Biochemist: The target is a DUF4363 family protein from Bacillaceae: MASFRLTIVSFILLASITGCDLLKTEKDDLLFNAVTEIELQVDKKEWDKSTSTINEFQELYEKRKWKLQLLGEMEDYKEIELEMGTLKESLKDQDQLESKISLGQIMKRLQIIYDDF

The starting minibinder is: DDDDPNVARVVPEFEVDGEPSSIEITYDKKTNSLSVIVTSSKFSDEQIDEAVEEFMKRFRERYPEDAEDEEELKDMAALIRESIARNQRLLP

Predicted starting complex, target first:
């Protein structure tokens, strides 16, 4: 009884220690996953898929914007917005190098926003 | 100020060291933007919780369709609380 309750408390405490990701929910993970998915699609030259995925990312971004604005600085989330526009054009042009550069900037800014909180 | 259907705002006031101080929380539905402004660095946890609860009540009243996801609301409340704490640290 006491040992089992202590084990449960310890497990809860371990989950709390890993709770640095509590502010990064499943919906936030969708943002990061979309960027990674576009990277893979660009690597495979799947341009039509990449165009669909960037539109999905933009929708996800707009739904999380209130959170990004609380977590981050204007410089960071405004840069994501700029690079989304640049990425859409480079995907349309099927420019693998420019697309990967923009994807790297978007990922960097997302990481800064979630790490700065 | 509260006549705009696209805005949910609360500005609870508290007495801090004998002076009125406020926590302002504003959500703009049109831009999906949230902002927090504080006038003191000395709000207690209870005062901060009270301000967050007042805003969440107003948000649920104004935008019930946006308030159906309780996990999202918990995330929002937690982040507003952290933003109040952060903005307190930035005061001179």
């Amino acid at each position: 009884m006491a040992s089992f309750r202590l084990t449960i408390v310890s497990f809860i405490l371990l989950a709390s220690i890993t709770g640095c990701d509590l502010l990064k929910t499943e919906k936030d993970d969708l943002l990061f996953n979309a960027v990674t998915e576009i990277e893979l699609q660009v690597d495979k030259k799947e341009w039509d898929k990449s165009t669909s995925t960037i539109n999905e990312f933009q929708e996800l971004y707009e739904k999380r914007k209130w959170k990004l604005q609380l977590l981050g600085e204007m410089e960071d989330y405004k840069e994501i917005e700029l690079e989304m526009g640049t990425l859409k054009e480079s995907l349309k042009d099927q420019d693998q190098l420019e697309s990967k550069i923009s994807l790297g900037q978007i990922m960097k800014r997302l990481q800064i926003i979630y790490d700065d909180f | 100020d509260d006549d705009d259907p696209n805005v949910a705002r609360v500005v609870p006031e508290f007495e801090v060291d004998g002076e009125p101080s406020s926590i302002e929380i504003t959500y703009d539905k049109k831009t999906n933007s949230l902002s927090v402004i504080v006038t003191s660095s000395k709000f207690s946890d209870e005062q901060i919780d009270e301000a967050v609860e007042e805003f969440m009540k107003r948000f649920r009243e104004r935008y019930p369709e946006d308030a159906e996801d309780e996990e999202e609301l918990k995330d929002m409340a937690a982040l507003i609380r952290e933003s109040i704490a952060r903005n307190q640290r930035l005061l001179p």

Structural biologist: No experimental data stand behind these structures or binding outcomes; all are predictions.

Biochemist: Take N32->I, V36->N and R86->G together. Binder N32 hydrogen-bonds to the backbone of target E62, K63 and W66, V36 grazes target L70, and R86 bonds to the backbone of target L70 and L71 while pairing with E73. Does binding drop?

Structural biologist: Yes, predicted binding drops sharply, so the start remains the working design. The variant cannot be placed reliably on the target. Losing the side-chain hydrogen bonds at 32 and 86 is a plausible cause, but no single edit can be blamed.

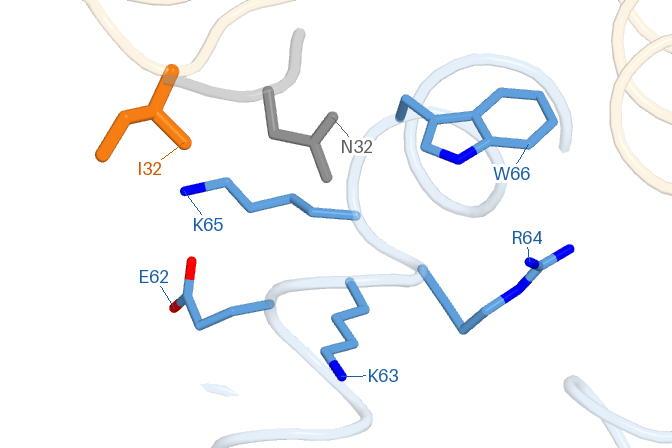
Binder N32->I near target E62, K63 and W66, with the old side chain gray, the new one orange and target residues blue. Dashes in these pictures mark polar contacts in a single prediction; the text goes by what most predictions agree on, which may be fewer bonds.

Biochemist: In binder helix 3, E72 forms salt bridges with target K27 and R64. Should E72->G be avoided?

Structural biologist: Yes, computed binding falls steeply, and no dependable bound structure emerges. Glycine removes a negative charge facing two positive residues, and its flexibility tends to destabilize helices. Either effect could contribute.

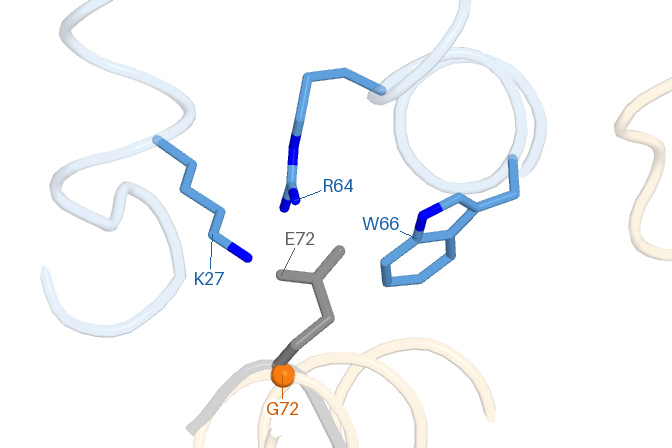
Binder E72->G beside target K27, R64 and W66.

Biochemist: Binder R86, also in helix 3, reaches target E73 and the backbone of L70 and L71. After R86->K alone, does the binder attach better?

Structural biologist: No, it is predicted to attach about as before, so arginine stays. Lysine keeps the hydrogen bond to target L71 and rests against F117, but lacks the links to L70 and E73. One long, positive side chain apparently substitutes adequately for another.

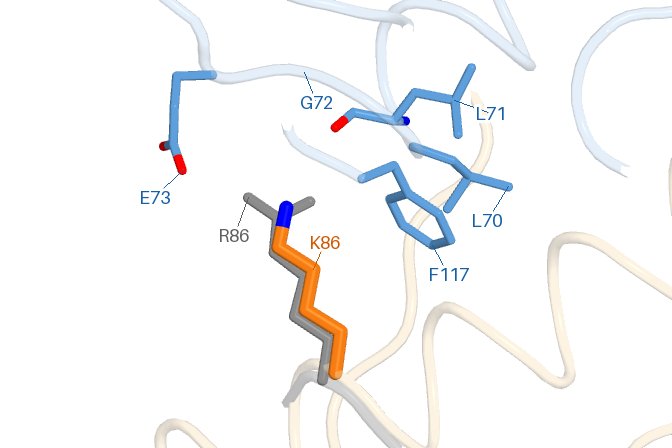
Binder R86->K with target L70, L71, E73 and F117.

Biochemist: D75 in binder helix 3 forms salt bridges with target R64 and K67, close to the similarly negative D28. Does the D75->E variant retain less affinity than the working design?

Structural biologist: No, it has more predicted affinity and becomes the working design. Glutamate keeps both bridges and remains near target D28, but also lies against W66 and K67. Its extra methylene probably adds packing without sacrificing the charge pairing.

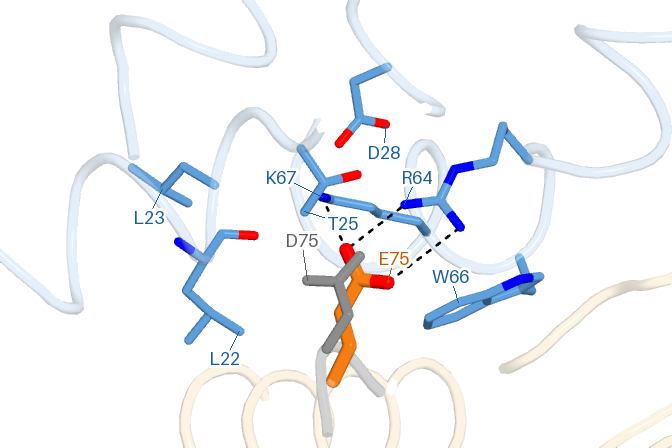
Binder D75->E among target D28, R64, W66 and K67.

Biochemist: L90, farther along that binder helix, has no consistent contact with the target. Does L90->K impair binding?

Structural biologist: No, it improves modelled binding and is carried forward. The lysine forms a salt bridge with target E73. The likely benefit is that an idle hydrophobic position now offers a complementary charge at the edge of the interface.

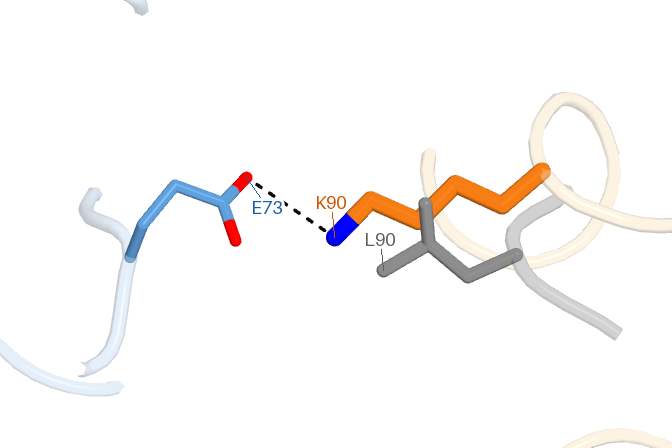
Binder L90->K and target E73.

Biochemist: With K90 in place, binder R86 hydrogen-bonds just to the backbone of target L71. Judge R86->K in this setting: does binding drop?

Structural biologist: No, it holds steady in the prediction, and the working design is unchanged. Lysine bonds to the backbone of both target L70 and L71, suggesting that either side chain can serve as a donor to these carbonyls at the end of a helix.

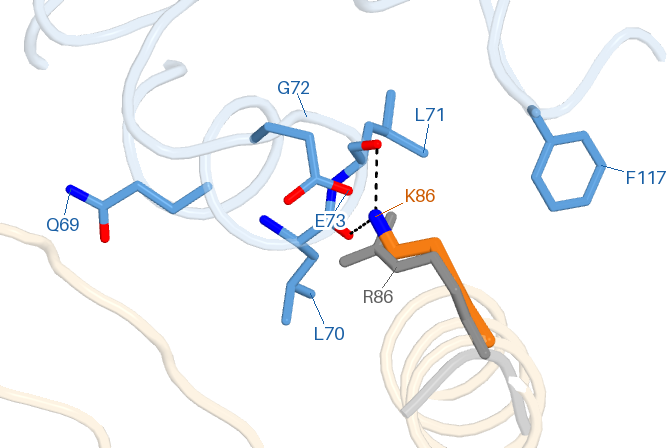
Binder R86->K near target L70, L71, G72 and E73.

Biochemist: Should R86->I be avoided, starting from that same arginine and its bond to target L71?

Structural biologist: Yes, expected binding drops. Isoleucine finds no lasting contact, and the bridge from binder K90 to target E73 disappears too. This position seems to need reach and a hydrogen-bond donor, and a short, branched hydrocarbon supplies neither.

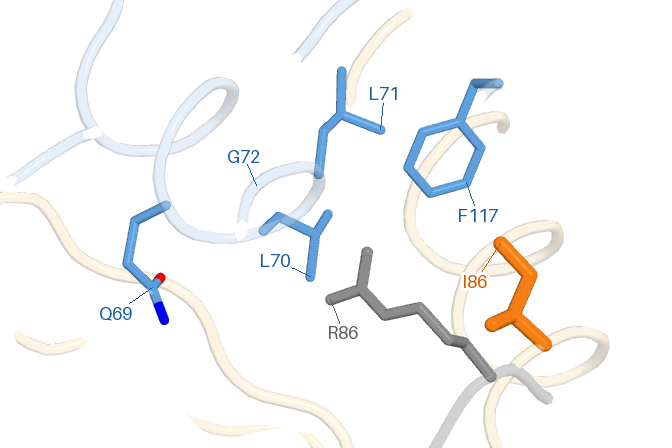
Binder R86->I beside target L70, L71 and F117.

Biochemist: Now combine L34->A, L79->V and R86->K. L34, in binder strand 4, touches target W66 and L70 and bonds through its backbone to Q69. L79, in helix 3, touches target W66, K67 and F117, while R86 bonds to target L71. Does the binder attach better afterward?

Structural biologist: Yes, it is predicted to attach far better, and all three edits enter the working design. A34 keeps the leucine's partners. V79 trades target F117 for L70 and L71. K86 lies against target L71, bonds to the G72 backbone and pairs with E73.

Elsewhere, binder Y27, E75 and E82 gain packing against target W66, T25 and L23, respectively, while binder S33, D69 and E72 lose polar links to target Q69, K27 and W66. Smaller side chains may let the surfaces settle together more snugly. R86->K alone is neutral in the earlier settings, but the credit cannot be divided here.

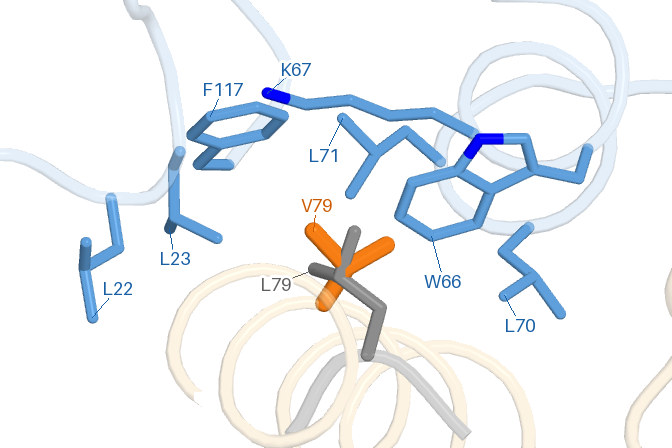
Binder L79->V among target W66, K67, L70, L71 and F117.

Biochemist: Binder A34 now sits against target W66 and L70, with its backbone bonded to Q69. Does the A34->K variant retain less affinity?

Structural biologist: Yes, its computed affinity is far lower, so alanine stays. Lysine keeps those partners, and binder S33 regains target Q69. However, target W66 loses its packing with binder Y27 and its backbone bond with binder N32. A long, charged side chain probably fits poorly against this hydrophobic patch and disturbs its neighbors.

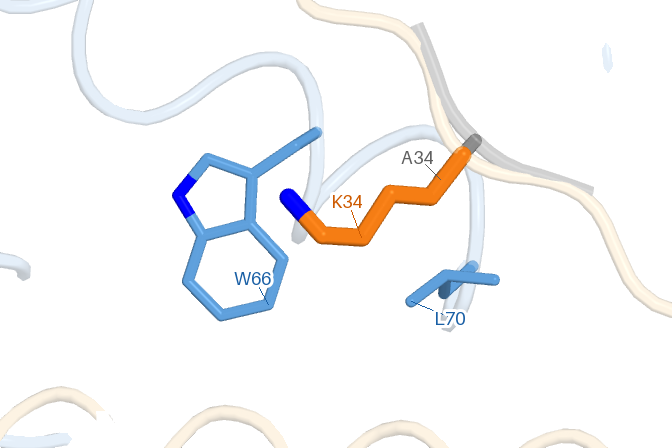
Binder A34->K with target W66 and L70.

Biochemist: E82 in binder helix 3 rests on target L23 and L71. Does E82->Y impair binding?

Structural biologist: No, predicted binding is left intact, though the edit is not kept. Tyrosine retains both contacts, reaches target F117 and hydrogen-bonds to D116. The contacts do not explain why these additions bring no gain.

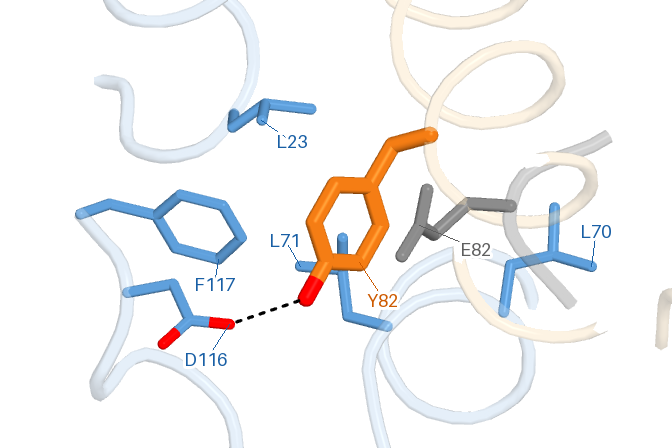
Binder E82->Y near target L23, L71, D116 and F117.

Biochemist: Judge the variant with V16->N, E53->D and E82->F. Binder V16 in strand 2 and E53 in helix 1 have no regular target partners, while E82 touches target L23 and L71. Does binding drop?

Structural biologist: No, modelled binding holds steady, and none is carried forward. N16 and D53 remain unengaged, F82 adds target F117, and binder V36 settles against target L70. As with tyrosine, an aromatic ring at 82 seems tolerated without being useful, although the edits could offset one another.

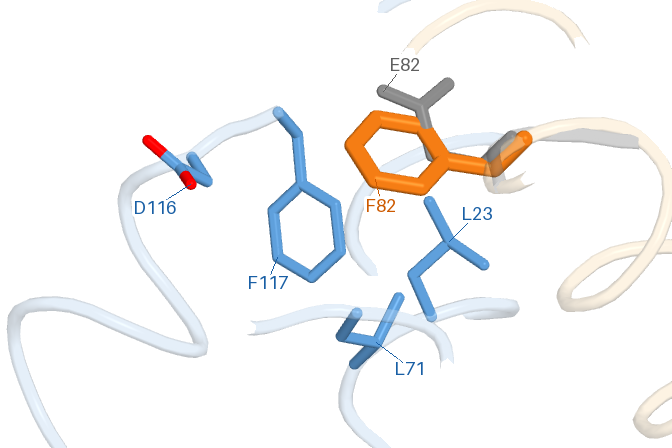
Binder E82->F near target L23, L71, D116 and F117.

Biochemist: Binder E54 in helix 1 and E65 in helix 2 make no persistent target contact, and E72 now pairs only with target K27. Should the combination of E54->Q, E65->K and E72->D be avoided?

Structural biologist: Not necessarily; it is predicted to be neutral, and the working design stands. D72 keeps the salt bridge, while Q54 and K65 pick up no partners. That probably explains why even a charge reversal at 65 passes unnoticed.

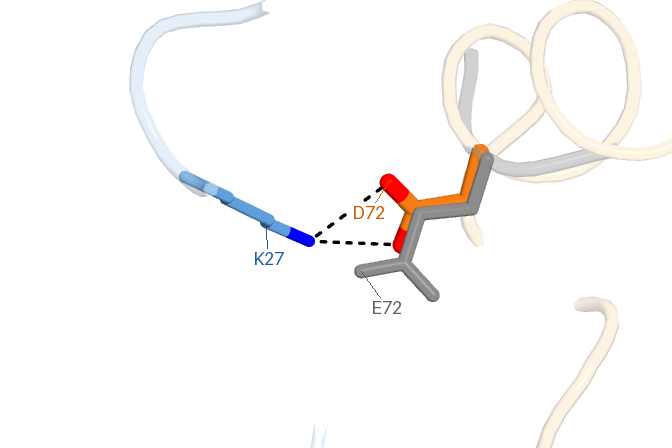
Binder E72->D and target K27.

Biochemist: With E72->D alone, shortening the side chain that pairs with target K27, does the binder attach better?

Structural biologist: No, it is expected to attach about as before, so glutamate stays. Aspartate still reaches target K27. Set beside the glycine variant, this suggests that having an acidic side chain here matters more than its exact length.

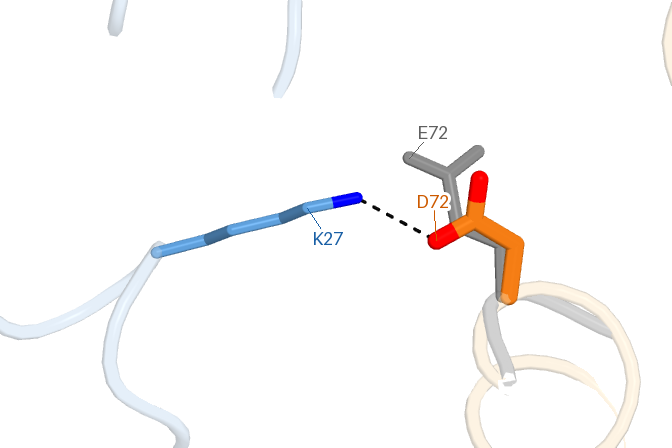
Binder E72->D beside target K27.

Biochemist: V36 in binder strand 4 only brushes target L70. Does the V36->Y variant retain less affinity than the working design?

Structural biologist: Yes, it retains less in the prediction and is set aside. Tyrosine packs against target L70, and binder D69, E72 and E82 gain contacts with target K27, W66 and F117, respectively. But binder Y27, E75 and E82 lose their packing against target W66, T25 and L23. The bulky ring may push the binder into a less favorable position.

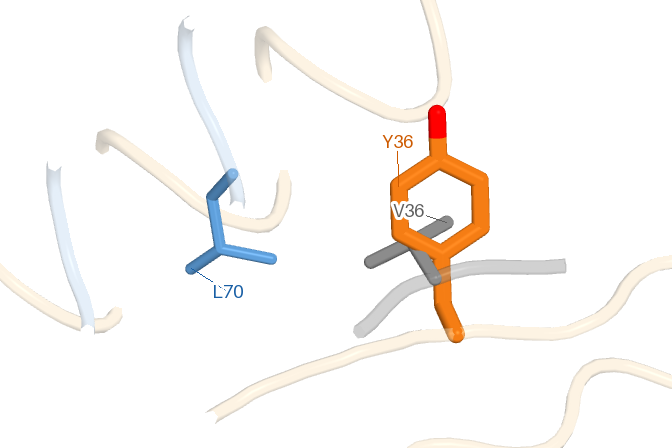
Binder V36->Y and target L70.

Biochemist: Binder E75 lies against target T25, W66 and K67, near D28, and forms salt bridges with R64 and K67. Does E75->F impair binding?

Structural biologist: Yes, computed binding is severely impaired. The ring touches target L23, T25, R64, W66 and K67, and binder V36 meets target L70, but both salt bridges are gone. Aspartate and glutamate each make those bridges, so the likely lesson is that broader packing cannot replace the negative charge.

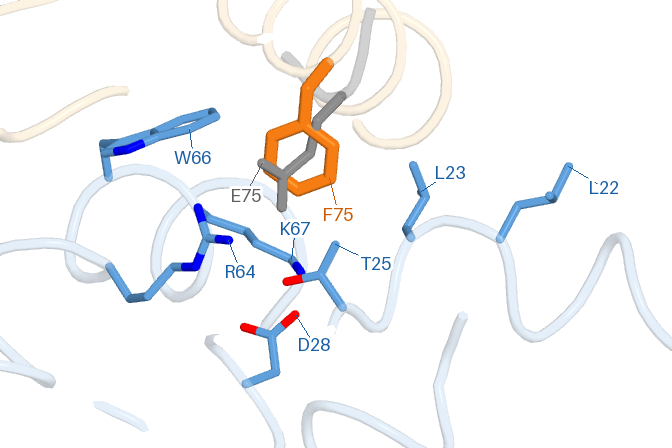
Binder E75->F among target L23, T25, R64, W66 and K67.

Biochemist: Y63 sits in a binder loop without any sustained target contact. Judge Y63->F: does binding drop?

Structural biologist: No, predicted binding holds steady, and tyrosine stays. Phenylalanine does not engage the target either, so the missing hydroxyl presumably has no role at the interface.

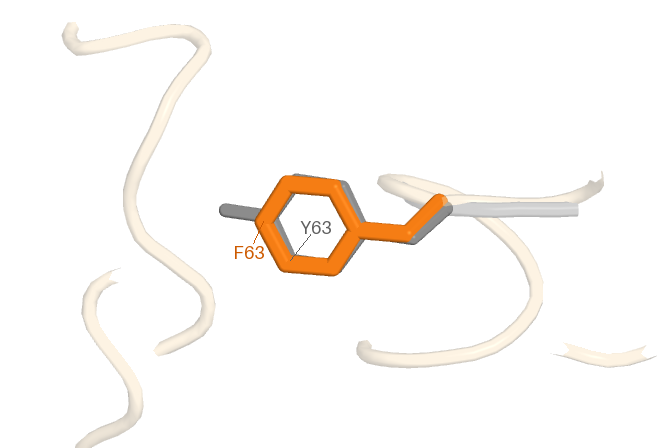
Binder Y63->F, with no target residue near enough to show.

Biochemist: M76 in binder helix 3 leans on target W66. Should M76->H be avoided?

Structural biologist: Not necessarily; it is neutral as modelled, and methionine stays. Histidine also meets target W66, while binder E82 gains target F117 and binder E75 loses target T25. Either side chain seems able to cover this part of the tryptophan.

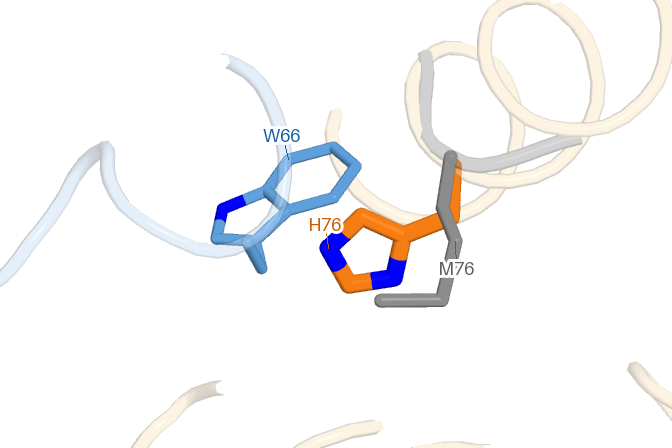
Binder M76->H and target W66.

Biochemist: Which design ranks best overall?

Structural biologist: The one carrying L34->A, D75->E, L79->V, R86->K and L90->K. It is predicted to bind far better than the start, with a confidently modelled interface. Its sequence is: DDDDPNVARVVPEFEVDGEPSSIEITYDKKTNSASVIVTSSKFSDEQIDEAVEEFMKRFRERYPEDAEDEEELKEMAAVIRESIAKNQRKLP

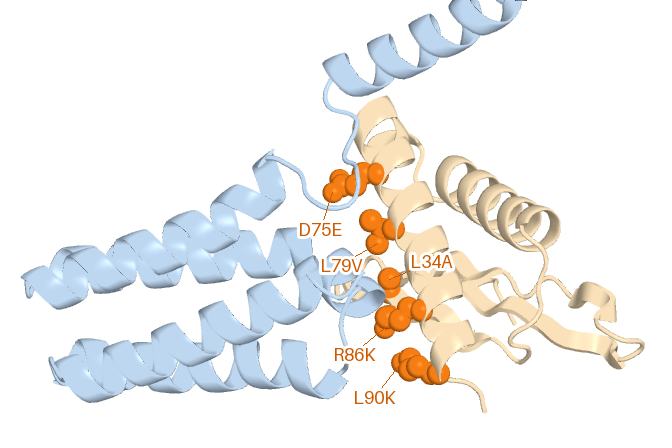
The whole final complex, with the target pale blue, the binder pale orange and side chains that differ from the start as orange spheres.

Biochemist: What does this target want from a binder?

Structural biologist: The predictions favor compact hydrophobic packing around target W66, L70 and L71, bordered by complementary charges. At the center are binder A34 and V79, favored as a set with K86. Binder Y27 and M76 also cover target W66, with histidine an acceptable alternative at 76. Binder N32 and S83 hydrogen-bond to the target backbone, though no variant isolates their contributions.

Around that center, the predictions favor glutamate at binder position 75, facing target R64 and K67, and either acidic residue at 72, facing target K27. At the other end of the helix, they favor lysine or arginine at 86 for the target backbone around L71, and lysine at 90 for target E73.

They argue against lysine at binder position 34, tyrosine at 36, glycine at 72, and hydrophobic replacements for the charges at 75 and 86. Aromatic rings at 82 add contacts without a predicted gain, so fit and charge matching appear to count for more than simply touching more of the target.